The target was the iron-sulfur cluster assembly protein CyaY from Gammaproteobacteria: MTDSEYAQLADNTLFAIEEAVENCSVDIDYENNGGILTLTFANMSKIVINRQPPVQQLWVASKLGGFHFNYVAGQWVSDDKQATELFTVLSQLCSAQACEPVTLTSP

The starting binder was a nanobody of 117 residues: QVQLAESGGGLVQPGGSLRLSCSASGGLDGIQLVGWYRQAPGKQRELVASIILTVGDMTNYADSVKGRFTISRDNVEKRVYLEMNNLKPEDTAVYYCNAQKGNTYYWGQGTQVTVSS

Structure prediction before any mutation:
């Protein structure tokens, strides 16, 4: 994947996350500065999703753990043994930090 | 333009420790994220650790180094460190500091870490 293709894909993915957060039933604040997308929950905890262009990954940081995603066959998939899809991981983290069910869906 | 300089690399025996340092021209002002990358001969570059300076110094680590490496910021010295403990031969690589400022990413020149008996 070229650097330009990665940049467009990563930015489109961050935008898709923003839309998913805006459309879910839970009030989650978000801010995107330079490809660092911060989600803030009512308990003031955060989830950060950021680009990592040199390795063409997306990284997710939270108090519950760190997750790192490769783009494989049209999906962002974690590089751990579970190989979990990005929005599945984000839904799990958001549910834990919001203390209620959150489902984020990819458009 | 931001110029980055790494230091602290060297030769160490397995189980040993090193601390890498990354400094930026003009200090850390405006830098949002710092990452440590490494590249061994014949291998792809990998991201080892990152720290998000604008979000409470939130850290993230590759699984291969989790629990052994620590990334941190020193606000007094205006540096970012990578503390490497329990070093293994597979940690042998050139280590690079990378900094994000705005939409631009800056690289250091690299520092060699060699773990060998």
């Amino acid at each position: 994947m070229t650097d330009s293709e990665y940049a467009q894909l990563a930015d489109n993915t961050l935008f898709a996350i923003e839309e998913a957060v805006e459309n879910c039933s839970v009030d989650i604040d978000y801010e995107n500065n330079g490809g660092i997308l911060t989600l803030t929950f009512a308990n003031m905890s955060k989830i950060v999703i950021n680009r990592q262009p040199p390795v063409q990954q997306l990284w997710v940081a939270s108090k519950l753990g760190g997750f790192h995603f490769n783009y494989v066959a049209g999906q962002w998939v974690s590089d751990d043994k579970q190989a979990t899809e990005l929005f599945t991981v984000l839904s799990q983290l958001c549910s834990a930090q919001a203390c209620e069910p959150v489902t984020l869906t990819s458009p | 333009q931001v110029q980055l300089a790494e230091s602290g690399g060297g030769l160490v025996q397995p189980g040993g420790s090193l601390r890498l340092s990354c400094s930026a021209s003009g200090g850390l002002d405006g830098i949002q994220l710092v990452g440590w990358y490494r590249q061994a001969p014949g291998k792809q570059r990998e991201l080892v650790a990152s720290i998000i300076l604008t979000v409470g110094d939130m850290t993230n680590y590759a699984d291969s180094v989790k629990g052994r490496f620590t990334i941190s910021r020193d606000n007094v010295e205006k540096r970012v460190y990578l503390e490497m403990n329990n070093l293994k031969p597979e940690d042998t690589a050139v280590y690079y500091c990378n900094a994000q400022k705005g939409n631009t990413y800056y690289w250091g020149q690299g520092t060699q870490v060699t773990v060998s008996s």

The site lay across the target's β-strands and neighboring loops. At the start, binder L33 in CDR1 and I52, V55 and M58 in CDR2 covered a largely nonpolar patch around target I36, V48 and A61. The binder's framework met target Q52, W59 and H68, while binder Y105 and W107 rested against target P53 and P54. Residues are numbered sequentially along each chain, without an antibody numbering scheme.

All structures and binding effects described here were computed, and none was measured. Each step made one or more replacements in the parent sequence, meaning the best binder up to that point.

## Step 1: Y105→H

Binder Y105, in CDR3, lay against target P53. Variant Y105→H behaved in the prediction as a severely compromised binder and was dropped.

No reliable pose emerged for it. Aromatic rings stack well on proline, and the smaller, more polar histidine probably made a poor substitute for tyrosine.

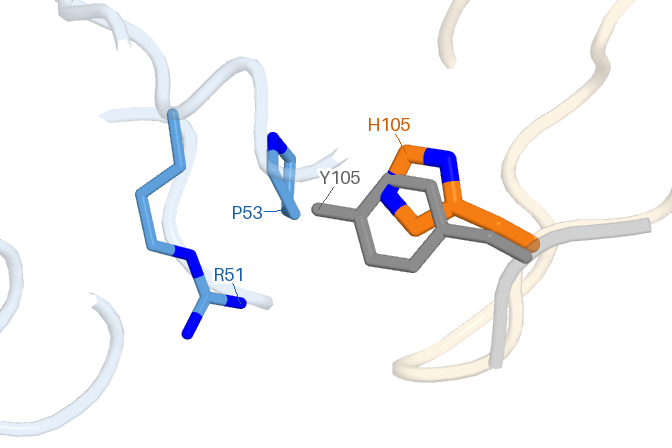
Binder Y105→H near target R51 and P53, with the old side chain in gray, the new one in orange and target residues in blue. These views use one predicted model apiece and draw its polar contacts as dashes; the text counts only contacts that most of the models share.

## Step 2: T54→S/Q100→L

Binder T54, in CDR2, had no steady target contact, while Q100, in CDR3, hydrogen-bonded to the backbone of target G34. Due to T54→S/Q100→L, the predicted interaction was reinforced, and both replacements entered the parent sequence.

Binder S54 only grazed target I36, and L100 grazed target G34 and I36. Binder M58 gained contact with target S62, but binder L33 loosened from target I36 and N50, and binder N103 lost its hydrogen bond to target R51. These contacts did not explain the gain, and neither replacement could be credited alone.

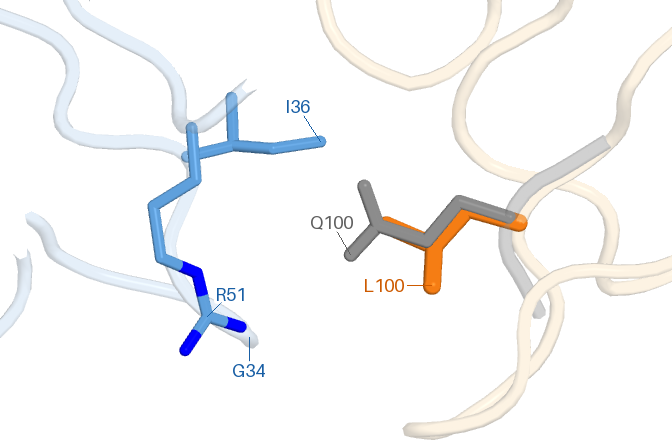
Binder Q100→L beside target G34, I36 and R51.

## Step 3: G30→N/M58→G

Binder G30, in CDR1, made no lasting contact, whereas M58 lay across target V48, A61 and S62. The computed effect of G30→N/M58→G on binding was strongly unfavorable, so the parent sequence stood.

The variant could not be placed with confidence. Removing the methionine side chain plausibly left a gap over nonpolar surface, although losing a flexible glycine from CDR1 may also have mattered.

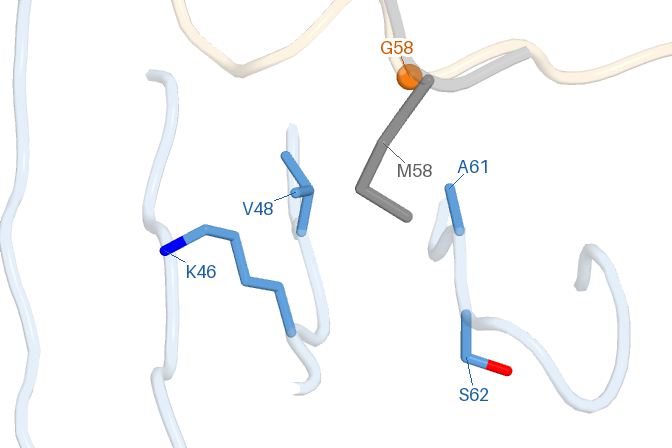
Binder M58→G with target K46, V48, A61 and S62.

## Step 4: L33→T/Y105→Q

Binder L33 now only brushed target I36, N50, R51 and Q52, and binder Y105 sat on target P53. Carrying L33→T/Y105→Q, the binder formed a predicted interaction far weaker than that of the parent sequence, and the pair was discarded.

There was no trustworthy pose to inspect. Glutamine offers proline no ring to stack against, which fitted step 1, but its effect could not be separated from that of the polar threonine.

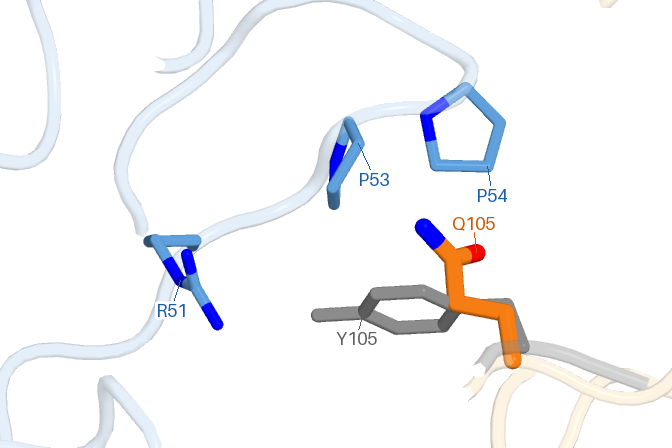
Binder Y105→Q near target R51, P53 and P54.

## Step 5: L33→F

Binder L33, in light contact with target I36 and N50 through Q52, was next replaced alone. L33→F on the binder sent predicted binding far below that of the parent sequence and was not kept.

The modeled complex had no dependable arrangement. A light contact does not guarantee spare room, and the rigid phenyl ring may have crowded the target or neighboring binder side chains.

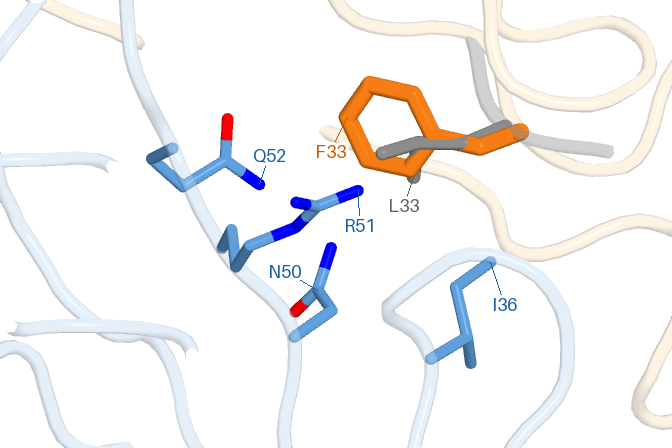
Binder L33→F among target I36, N50, R51 and Q52.

## Step 6: I52→F/Y105→L

Binder I52 nestled against target I36 and V48, and binder Y105 against target P53. What was modeled here was I52→F/Y105→L, and it appeared to impair binding severely. The parent sequence was retained.

No convincing binding mode was found. Phenylalanine may have been too bulky for the patch, but the loss of binder Y105 could have been enough by itself.

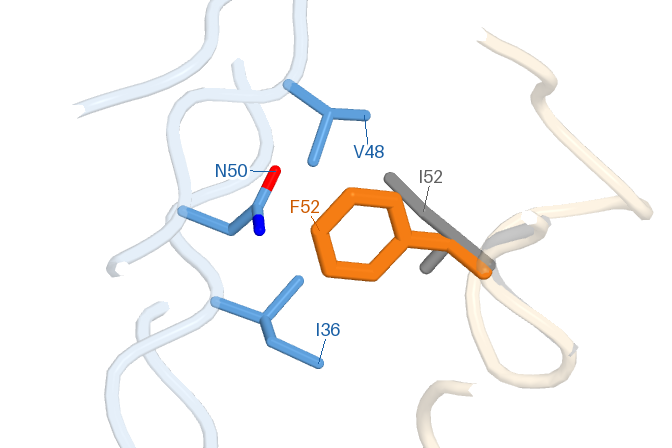
Binder I52→F, laid onto the earlier design's pose, with target I36, V48 and N50.

## Step 7: S54→V/Y105→N

Binder S54 skimmed target I36, while binder Y105 covered target P53. Variant S54→V/Y105→N was predicted to behave as a much poorer binder and was set aside.

Its position on the target was uncertain. The short, polar asparagine probably could not cover the proline, so little could be learned about the valine that came with it.

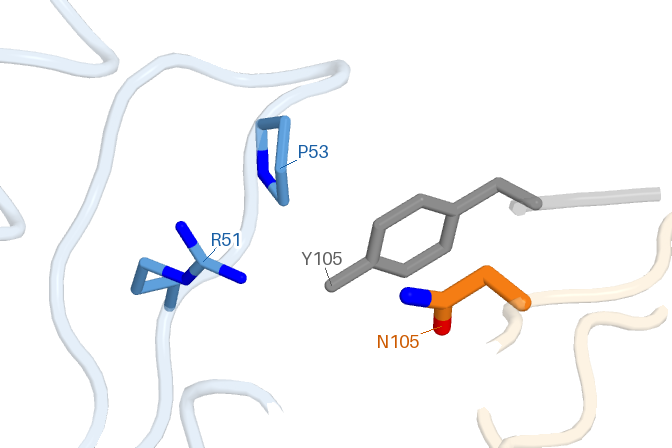
Binder Y105→N beside target R51 and P53.

## Step 8: S50→D

Binder S50, in CDR2, scarcely reached target Q52 and W59. Due to S50→D, the modeled interaction was greatly reinforced, and this variant became the parent sequence.

Binder D50 hydrogen-bonded to target N50 and Q52 and rested against target W59. Binder L33 also settled back onto target I36 and N50. Aspartate reaches farther than serine, and its carboxylate readily accepts hydrogen bonds from amides, so it likely satisfied a polar spot that serine had left underused.

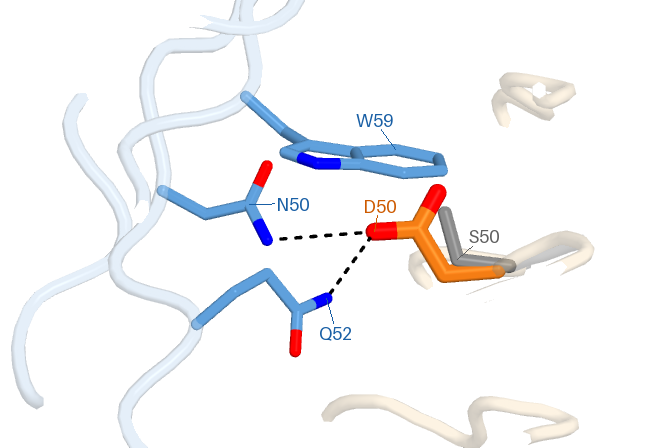
Binder S50→D with target N50, Q52 and W59.

## Step 9: L100→M

In this parent sequence, binder L100 leaned on target I36. The computed effect of L100→M on binding was essentially null, and leucine stayed.

Methionine made the same contact, while binder L33 eased away from target I36 and N50. The two similarly sized nonpolar side chains seemed to serve about equally well.

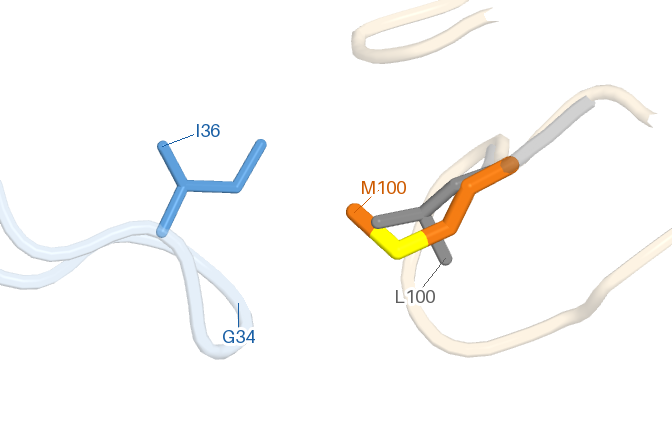
Binder L100→M next to target G34 and I36.

## Step 10: I52→D/Y105→L

Binder I52 was in contact with target I36, and binder Y105 with target P53. Carrying I52→D/Y105→L, the binder was expected to interact far more weakly than the parent sequence, and neither replacement was kept.

The prediction gave no credible pose. Burying a carboxylate against nonpolar surface is costly, which may have added to the loss of the tyrosine, but the aspartate was not tested alone.

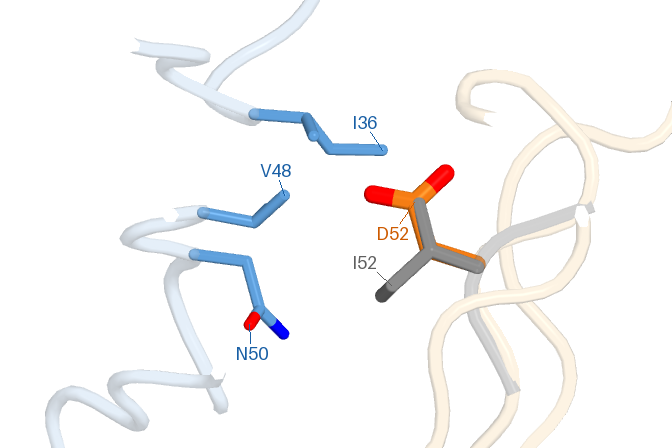
Binder I52→D, laid onto the earlier design's pose, near target I36, V48 and N50.

## Step 11: D50→S/L100→Y

Binder D50 hydrogen-bonded to target N50 and Q52 and touched target W59, while binder L100 met target I36. With D50→S/L100→Y on the binder, predicted binding went down, and the parent sequence stood.

Serine again only grazed target Q52 and W59. Binder Y100 lay against target G34 and I36 and hydrogen-bonded to the G34 backbone and to target R51. Binder Q32 gained contacts with target N33 and I36, while binder L33 lost its packing. The added contacts apparently did not make up for the aspartate, though the tyrosine's own effect remained unknown.

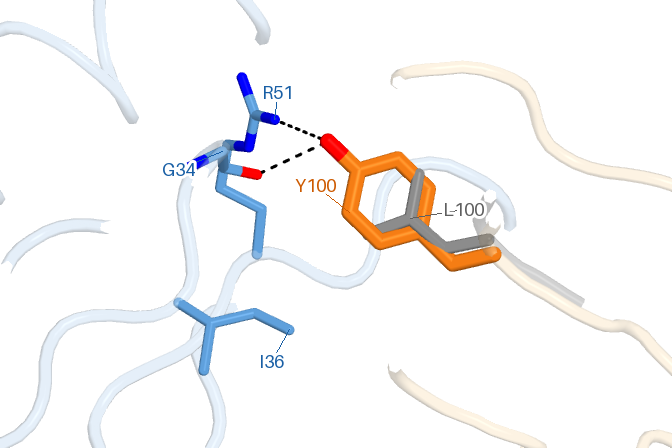
Binder L100→Y with target G34, I36 and R51.

## Step 12: D50→G

Binder D50 linked target N50 and Q52 beside target W59. The replacement modeled in this case was D50→G, and it appeared to impair binding greatly, so aspartate stayed.

Glycine kept only a faint contact with target W59, and binder L33 slipped from target I36 and N50. Losing the hydrogen bonds along with the packing was the likely cause, perhaps compounded by a more flexible backbone.

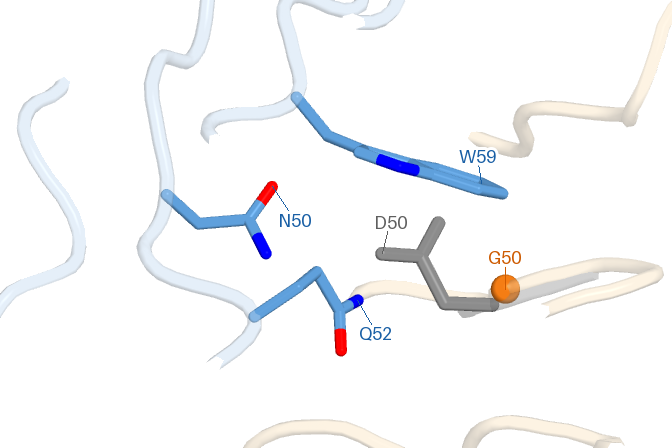
Binder D50→G near target N50, Q52 and W59.

## Step 13: D50→H/Y105→L

Binder D50 engaged target N50, Q52 and W59, and binder Y105 rested on target P53. Variant D50→H/Y105→L behaved in the model as a badly compromised binder and was dropped.

It had no well-defined placement. Both positions had been sensitive to single replacements, so either change, or both, could have been responsible.

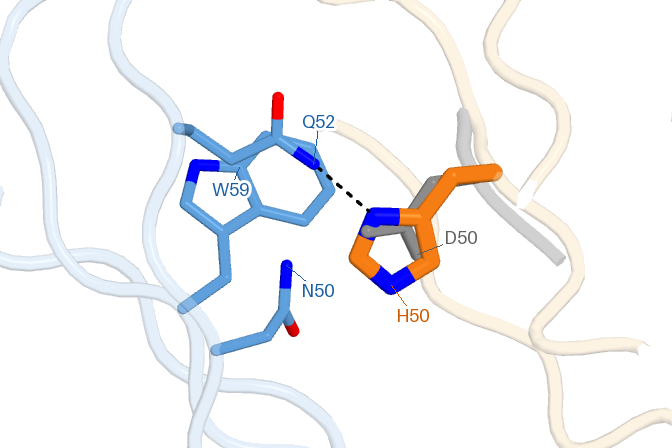
Binder D50→H beside target N50, Q52 and W59.

## Step 14: V55→H/Y105→W

Binder V55, in CDR2, sat against target V48, and binder Y105 against target P53. Due to V55→H/Y105→W, the predicted interaction was heavily undermined, leaving the parent sequence unchanged.

No reliable contacts could be read. Tryptophan kept an aromatic face but may have been too large, or histidine may have suited the nonpolar contact poorly. The pair could not distinguish these explanations.

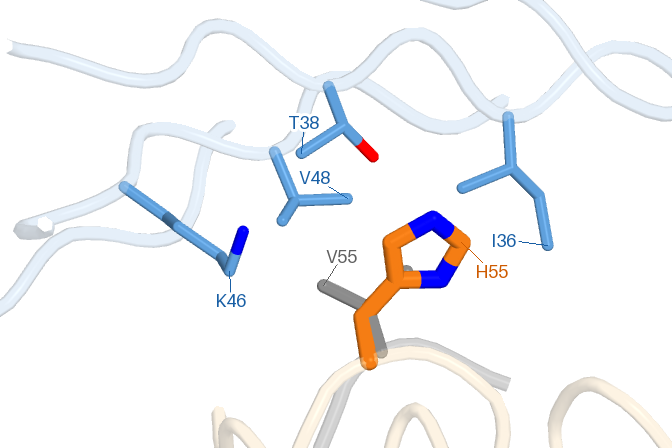
Binder V55→H with target I36, T38, K46 and V48.

## Step 15: I52→V/G102→D

Binder I52 touched target I36, while binder G102, in CDR3, had no stable partner on the target. The computed effect of I52→V/G102→D on binding was favorable, and both replacements joined the parent sequence.

Binder V52 fitted against target I36 and V48, whereas binder D102 made no steady contact. Binder Q32 gained a hydrogen bond to the backbone of target N33, and binder L33 lost its packing. The smaller valine may have let CDR2 seat better, or aspartate may have altered the shape of CDR3, but neither was isolated.

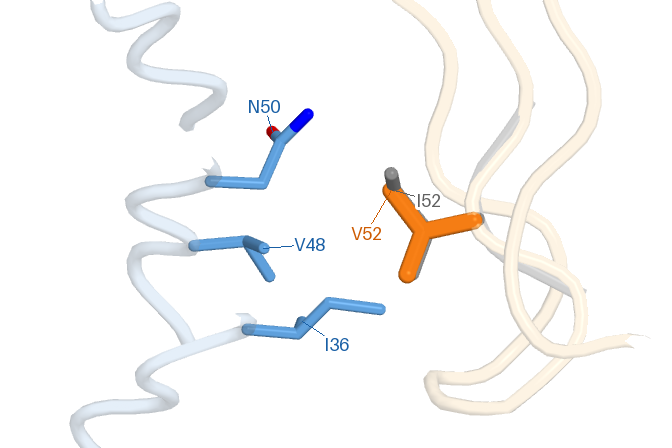
Binder I52→V among target I36, V48 and N50.

## Step 16: D50→T

Binder D50 still hydrogen-bonded to target N50 and Q52 and lay against target W59. Carrying D50→T, the binder formed a weaker predicted interaction than the parent sequence did, and the replacement was rejected.

Threonine kept the contact with target W59 but lost the hydrogen bonds. Binder L33 regained target I36 and N50, while binder N60 lost target G66. As with serine and glycine, the missing carboxylate was the probable reason.

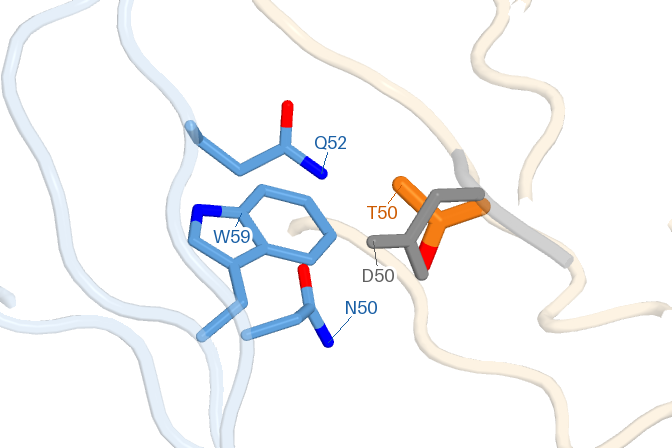
Binder D50→T next to target N50, Q52 and W59.

## The final design and what the target wants

The best design came from step 15 and was predicted to bind far better than the start. It carried S50→D/I52→V/T54→S/Q100→L/G102→D: QVQLAESGGGLVQPGGSLRLSCSASGGLDGIQLVGWYRQAPGKQRELVADIVLSVGDMTNYADSVKGRFTISRDNVEKRVYLEMNNLKPEDTAVYYCNALKDNTYYWGQGTQVTVSS

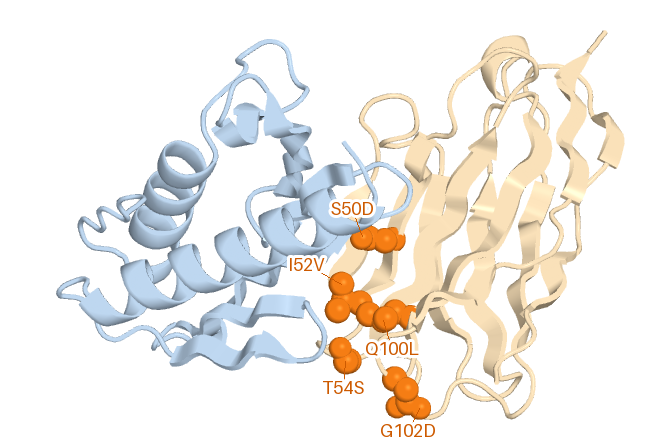
The whole final complex, with the target in pale blue, the binder in pale orange and side chains that differ from the start as orange spheres.

The predictions most clearly favored aspartate at binder position 50, hydrogen-bonding to target N50 and Q52 beside W59, and tyrosine at binder position 105, against target P53. They also favored designs that covered target I36, V48 and A61 with modest nonpolar side chains, here binder V52, V55 and M58, although that evidence came only from paired replacements. Binder position 100 accepted leucine or methionine.

The framework carried much of the remaining modeled interface. Binder Y37, L47 and W107 supplied aromatic and aliphatic surface around target Q52, P54, V55 and W59, while binder N60 and the backbone of binder Y61 hydrogen-bonded to target H68. None of these was varied, nor was binder D63, which sat near the like charge of target D79.

In the binder, the predictions argued against small neutral residues at position 50, phenylalanine at 33 and giving up the tyrosine at 105. Less certainly, they disfavored glycine at 58, histidine at 55 and bulk or charge at 52. Overall, they favored a carboxylate for the target's amides, a tyrosine ring for target P53 and compact nonpolar side chains across its strands.